Client: The target is a two-component regulator protein from Magnetospirillum gryphiswaldense.

Target sequence: MLNRKTIPVLLVEDNDADAGLVEYSLHDSTSVHFPVTRCRSLTEAQSALRRNEVFDIALLDLSLPDSAGAETVKRMRSVAPDMPIIILTGFDDPEFAEQMLNLGAQDYLVKGEADTATISRAIRYAITRMQLASEREKHAREVERLIKEANAANDRFC

Starting minibinder: PSLEYYERGSPSWRRGMSRFKEFLRRNGLLGPEAVEKVRRKLKAYFGVDVSEEEARRVIEEAKQ

The predicted pose of the binder on its target:
């Protein structure tokens, strides 16, 4: 009996073998249902998002036919400002990893090294991190509003 | 334009490039047909726009 939580995944990957491994790993999950929509280019992914297809997370390769590197993250963020992004990479390097997180990705995964449990955990953590960041932003705006109201009240009695 | 993710010539650059050449070897990206893929991956992983000639040099170094 599978009564699993459903997490719709946008997979942006042009390499059939790499995409197949990710799709298999996510399909193999028994704890979460991961319906995967695969796009072969950034343009295709952006089109899906504009059509209001709903995804909780994107798995994004930065070496795509129509986009590479930092530009790929920026272009994805421009159409989906609040969607968690995990970078898929064949290249395991600490400096690259740091740059991906500085670009606003929530995590990264090295292709061929992540099993089902690893990918599933990374997805859940990335979603949680994005949710916590959103809540912190909301809290900061509320604090700013209260400060603004206090300042306005103070100015009235001067 | 393009921003490099590594400082050229730094220890991090040299280690990253050594790992990248190993990545090319493991994935069989060593033939003349791989040049454009290697250019794309250098952009993706290092943030550098390289010429076809530079990519070819990286491939040749990976073969050594």
């Amino acid at each position: 009996m599978l009564n699993r939580k459903t997490i719709p995944v946008l997979l942006v990957e042009d390499n059939d073998a790499d995409a197949g491994l990710v799709e298999y790993s996510l399909h193999d999950s028994t704890s979460v249902h991961f319906p995967v929509t695969r796009c072969r280019s950034l343009t295709e992914a952006q089109s899906a998002l504009r059509r209001n297809e709903v995804f909780d997370i994107a798995l994004l390769d930065l070496s795509l036919p129509d986009s590479a590197g930092a530009e790929t993250v920026k272009r994805m963020r421009s159409v989906a400002p609040d969607m968690p992004i995990i970078i898929l990479t064949g290249f395991d390097d600490p400096e690259f990893a740091e740059q991906m997180l500085n670009l606003g990705a929530q995590d990264y995964l090295v292709k061929g090294e992540a099993d089902t449990a690893t990918i599933s955990r990374a997805i859940r953590y990335a979603i949680t991190r994005m949710q916590l960041a959103s809540e912190r932003e909301k809290h900061a705006r509320e604090v700013e509003r209260l400060i603004k109201e206090a300042n306005a009240a103070n100015d009235r009695f001067c | 334009p393009s921003l490099e993710y590594y400082e050229r010539g730094s220890p991090s650059w040299r280690r990253g490039m050594s790992r990248f050449k190993e990545f090319l070897r493991r994935n069989g990206l060593l033939g003349p047909e791989a040049v454009e893929k290697v250019r794309r991956k250098l952009k993706a992983y290092f943030g550098v726009d390289v010429s076809e000639e530079e990519a070819r040099r990286v491939i040749e170094e990976a073969k050594q």

Consultant: All structures and binding outcomes here are computed, and none are measured.

Client: The first candidate changes the binder's Ala44 to Met. What happens?

Consultant: Computed binding goes down. Ala44, in the binder's second helix, sits against the target's Leu62 and Ser63. With methionine the complex cannot be modelled reliably, perhaps because that spot has room only for a small side chain.

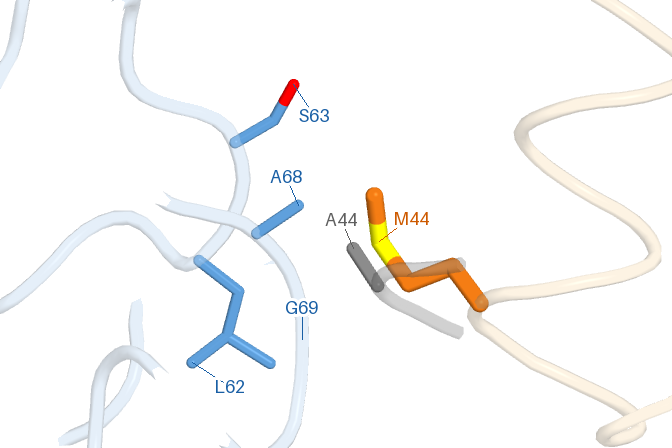
Ala44 to Met near the target's Leu62 and Ser63, with the old side chain gray, the new one orange and target residues blue. These views use one predicted model apiece and draw its polar contacts as dashes; the text goes by what most predictions agree on, which may be fewer bonds.

Client: What about Arg40 to Leu, in the same helix?

Consultant: Predicted binding is sharply reduced. The arginine lies along the target's Ser63 and Leu64, and no dependable pose emerges without it. Leucine is shorter and uncharged, so this partly polar loop may need arginine's reach or polar tip.

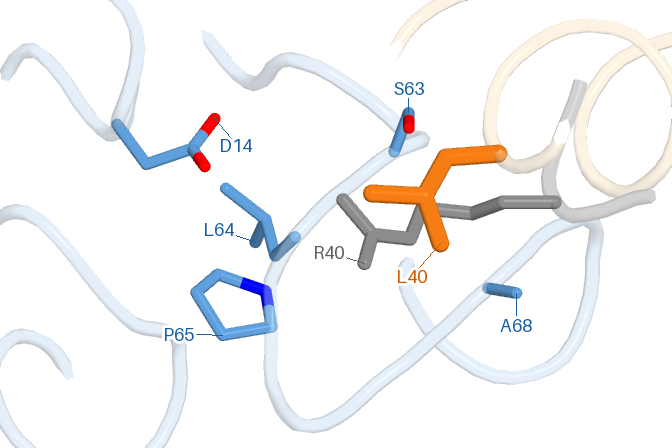
Arg40 to Leu, with the target's Asp14, Ser63, Leu64 and Pro65.

Client: And Phe20 to Arg, in the binder's first helix?

Consultant: Computed binding goes down steeply. Phe20 rests against Phe91, on a target loop. The arginine version has no trustworthy placement, and a charged group is probably a poor substitute for a ring meeting another ring.

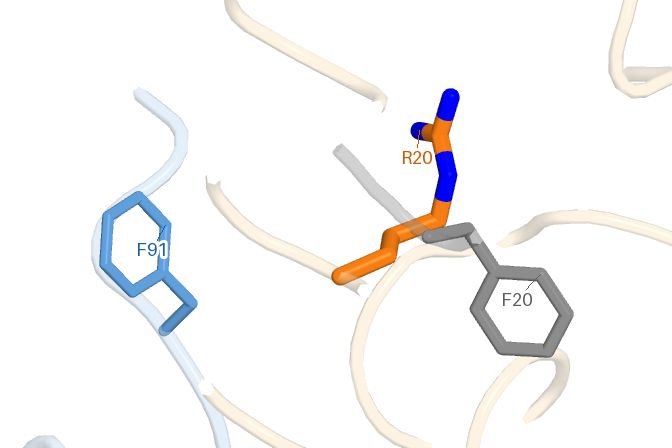
Phe20 to Arg beside the target's Phe91.

Client: Suppose the change is Phe20 to Leu?

Consultant: Predicted binding is again greatly reduced, and the pose is uncertain. Leucine is hydrophobic too, which suggests that the contact with the target's Phe91 also depends on phenylalanine's size or flat face.

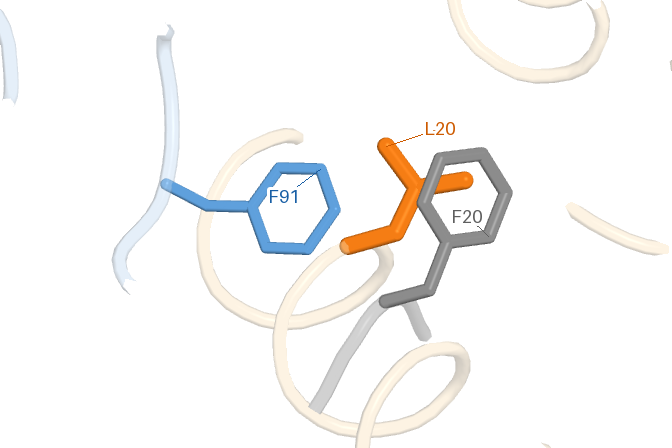
Phe20 to Leu beside the target's Phe91.

Client: How does Tyr45 to Lys fare?

Consultant: There is a large drop in computed binding. Tyr45, in the binder's second helix, touches both Phe91 and Phe96 of the target. Lysine yields no reliable complex, plausibly because it replaces the ring with a flexible, charged chain in a hydrophobic spot.

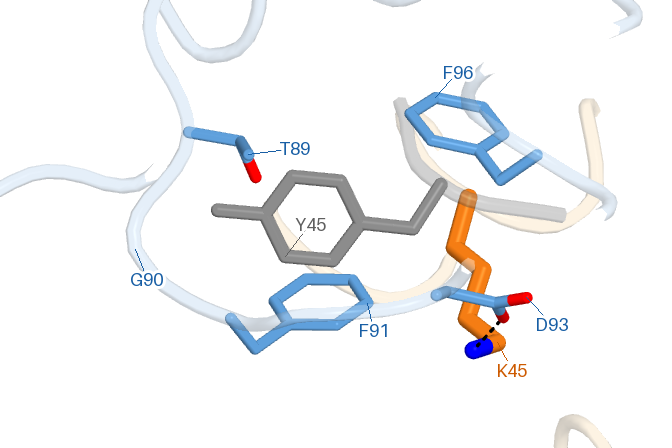
Tyr45 to Lys, with the target's Thr89, Phe91 and Phe96.

Client: And Tyr45 to Trp?

Consultant: Computed binding goes far down, leaving the pose in doubt. An aromatic ring alone is apparently not enough. Tryptophan may be too bulky beside the target's two phenylalanines, and it lacks tyrosine's hydroxyl.

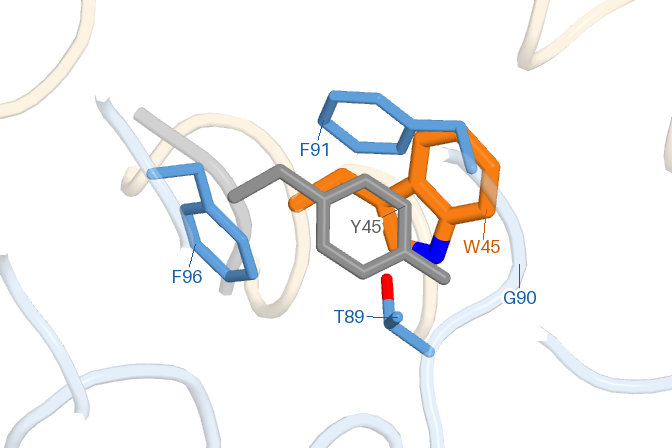
Tyr45 to Trp, with the target's Thr89, Phe91 and Phe96.

Client: What does Tyr45 to Leu do?

Consultant: Predicted binding is heavily reduced, with no credible pose. Charged, larger and smaller replacements all lose ground, so the site seems to suit tyrosine's particular shape, its hydroxyl, or both.

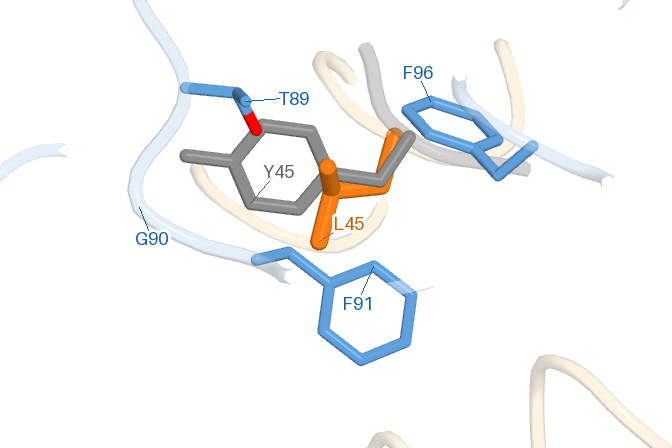
Tyr45 to Leu, with the target's Thr89, Phe91 and Phe96.

Client: Next door, what about Phe46 to Tyr?

Consultant: Computed binding goes down. Phe46 is another binder ring against the target's Phe91. Tyrosine adds only a hydroxyl, yet the placement becomes unreliable. A snug, nonpolar fit may leave no room for that group.

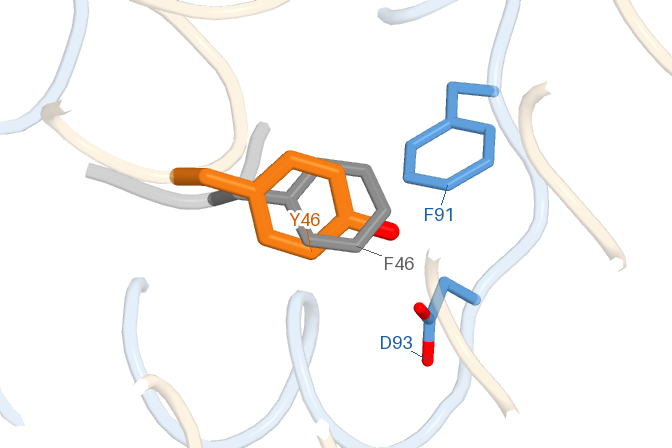
Phe46 to Tyr, with the target's Phe91 and Asp93.

Client: How about Arg19 to Phe, in the first helix?

Consultant: It reduces predicted binding. Arg19 leans on the target's Phe91 and forms a salt bridge with its Asp93. Phenylalanine cannot pair with an acid, which may be why no clear binding arrangement emerges.

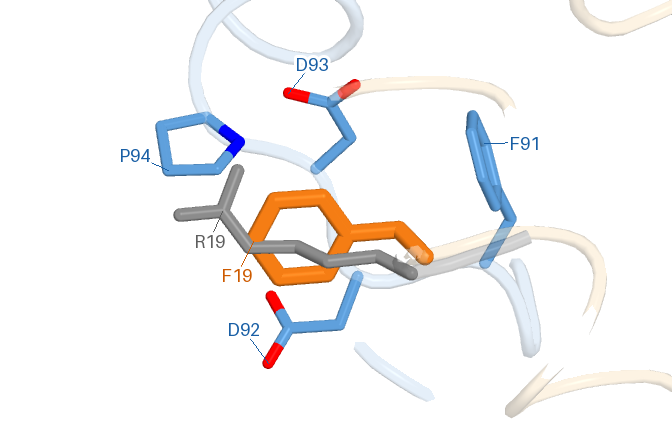
Arg19 to Phe, with the target's Phe91, Asp92, Asp93 and Pro94.

Client: And Phe46 to Ile?

Consultant: Down goes computed binding, and the pose is unresolved. Branched isoleucine probably cannot reproduce the flat contact with the target's Phe91. The starting sequence remains the best design so far.

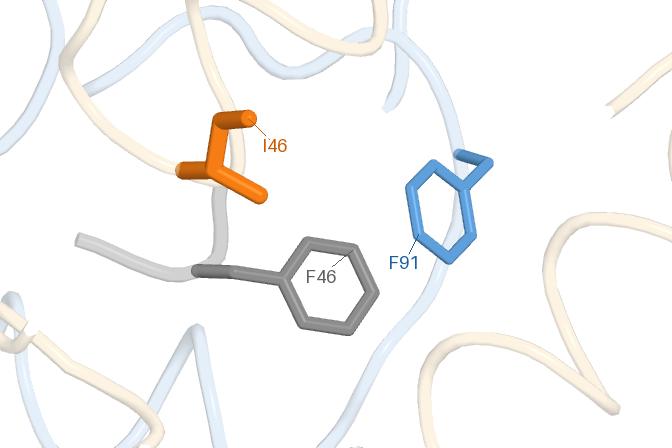
Phe46 to Ile beside the target's Phe91.

Client: What comes of Leu3 to Phe, in the binder's opening loop?

Consultant: Predicted binding is improved. Leu3 has no consistent contact with the target, whereas phenylalanine reaches its Ala70, Phe96, Gln99, Asn102 and Leu103. The larger ring likely helps by covering this partly hydrophobic helical surface.

Nearby, the binder's Pro1 meets the target's Asn102 and its Tyr6 settles against the target's Phe96, while its Tyr5 lets go of the target's Gln99. Phe3 is carried forward.

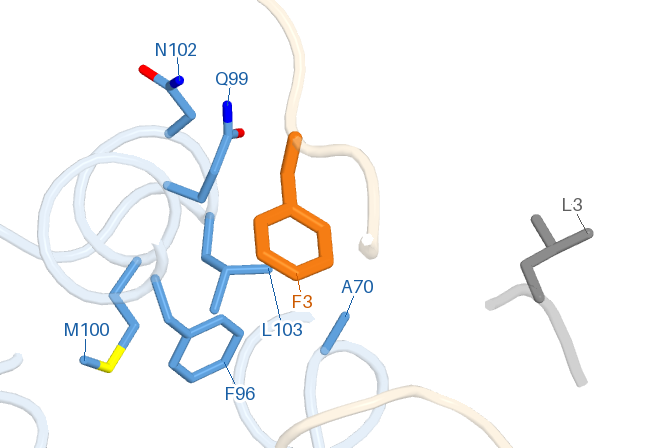
Leu3 to Phe, with the old binder laid onto the new pose, near the target's Ala70, Phe96, Gln99, Asn102 and Leu103.

Client: On that design, what about Tyr6 to Arg?

Consultant: Computed binding goes up. Tyr6, in the same loop, touches the target's Asp93, Glu95 and Phe96, hydrogen bonding to Asp93 and the Phe96 backbone. Arginine trades all this for a salt bridge with Asp93, so a positive charge appears to suit this acidic patch.

The binder's Tyr45 also gains a hydrogen bond to the target's Thr89, although binder residues Phe3 and Tyr5 leave the target's Phe96, and Pro1 leaves its Asn102. The best design so far now has Phe3 and Arg6.

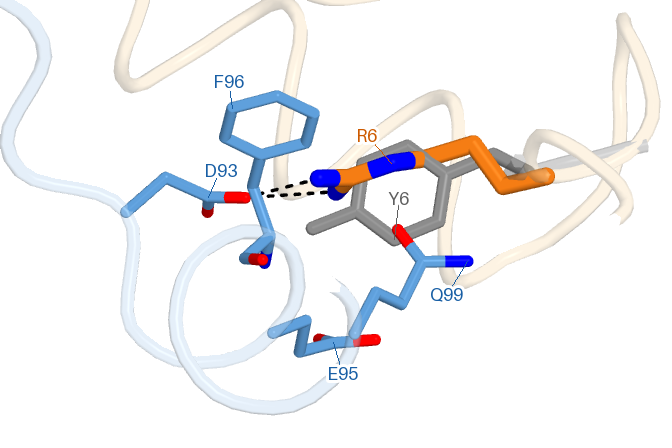
Tyr6 to Arg, with the target's Asp93, Glu95 and Phe96.

Client: What does Lys37 to Arg do, in the second helix?

Consultant: Predicted binding is essentially unchanged. Both positive side chains only graze the target's Asn15, so little seems to depend on the choice. The binder's Arg6 picks up a salt bridge with the target's Glu95, without evident benefit. Lys37 stays.

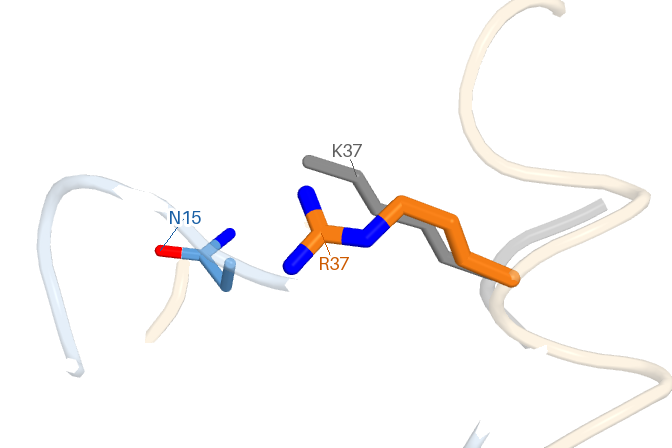
Lys37 to Arg beside the target's Asn15.

Client: And Ala44 to Glu?

Consultant: Computed binding goes down a long way. In the best design so far, Ala44 nestles against the target's Leu62, Ser63 and Ala68. Glutamate keeps the first two, swaps Ala68 for Gly69 and hydrogen bonds to Ser63, but brings its negative charge close to the target's Asp61.

The binder's Arg40 loses its salt bridge to the target's Asp14 and its contact with Pro65, and the binder's Lys43 comes off the target's Ala68. New contacts from binder Arg6 to target Glu95 and binder Arg19 to target Phe91 do not compensate. As with methionine, crowding is a likely cause, here compounded by repulsion.

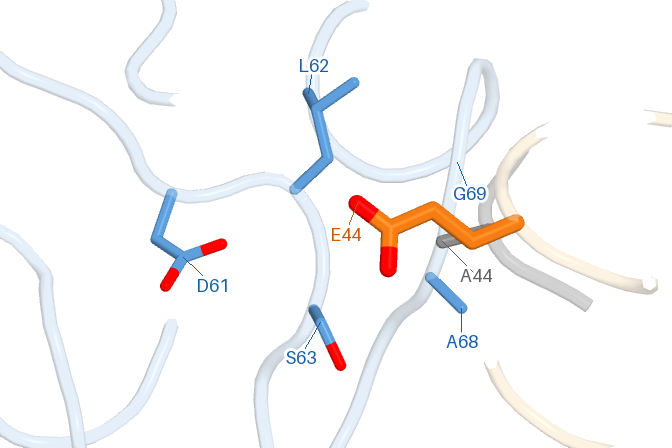
Ala44 to Glu, with the target's Asp61, Leu62, Ser63, Ala68 and Gly69.

Client: How does Phe20 to Thr fare?

Consultant: Predicted binding is much reduced, and no convincing complex forms in the model. Small, polar threonine presumably cannot cover the target's Phe91. Like arginine and leucine, it points to a need for the ring.

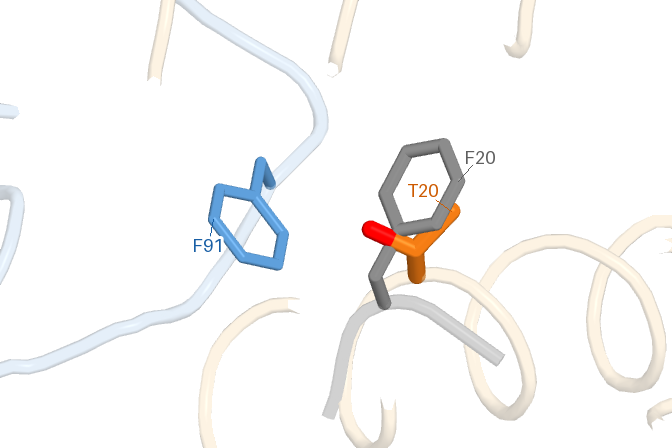
Phe20 to Thr beside the target's Phe91, with the variant laid onto the earlier design's pose.

Client: What about Phe23 to Met, in the same helix?

Consultant: This improves predicted binding. Methionine touches the target's Gly90 and Phe91, just as phenylalanine does. Meanwhile the binder's Arg19 gives up its salt bridge with the target's Asp93 and hydrogen bonds to the backbone of its Asp92. The contacts do not clearly explain the gain, though a flexible side chain may fit the loop better. Met23 is kept.

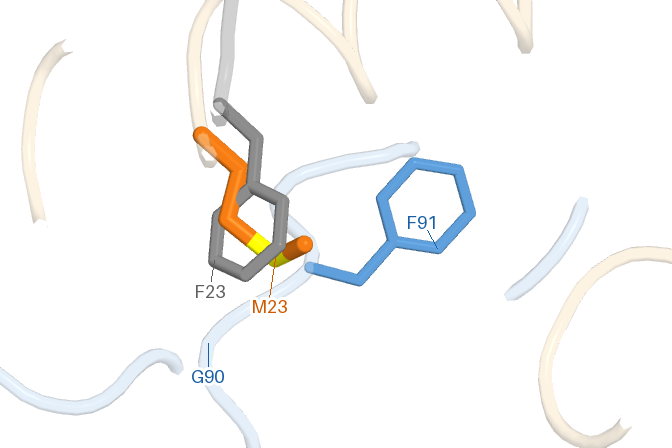
Phe23 to Met, with the target's Gly90 and Phe91.

Client: Which design is best overall?

Consultant: The one combining Leu3 to Phe, Tyr6 to Arg and Phe23 to Met. Its predicted binding is greatly improved over the start, and its interface is modelled with confidence.

Final sequence: PSFEYRERGSPSWRRGMSRFKEMLRRNGLLGPEAVEKVRRKLKAYFGVDVSEEEARRVIEEAKQ

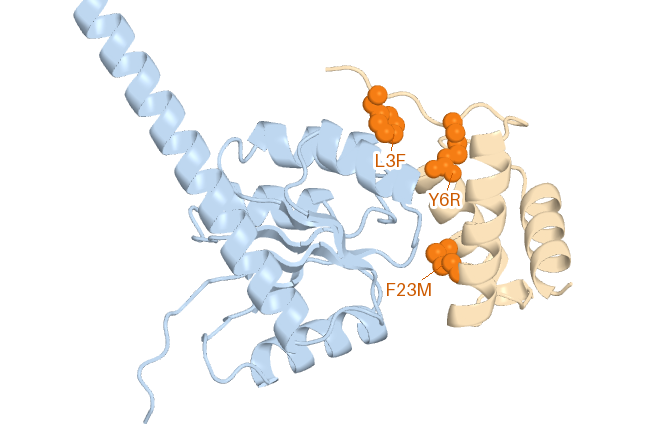
The whole final complex, with the target pale blue, the binder pale orange and the side chains that differ from the start as orange spheres.

Client: So what does this target want from a binder?

Consultant: The predictions favor a close hydrophobic fit around the target's Phe91, made by the binder's Phe20, Met23, Tyr45 and Phe46. Tyr45 also reaches the target's Phe96 and Thr89. A ring at binder position 3 extends the interface over the target's Ala70, Gln99 and Met100.

Around that core they favor positive side chains facing acids: binder Arg6, Arg19 and Arg40 pair with target Asp93, Asp92 and Asp14, respectively. Binder Arg15 and Arg26 likewise meet target Glu95 and Glu113, though no candidate tests them.

They disfavor replacing the rings at binder positions 20, 45 and 46, even with similar side chains, or swapping the arginines at 19 and 40 for hydrophobic residues. At position 44 they favor small alanine, avoiding bulk and especially a negative charge near the target's Asp61.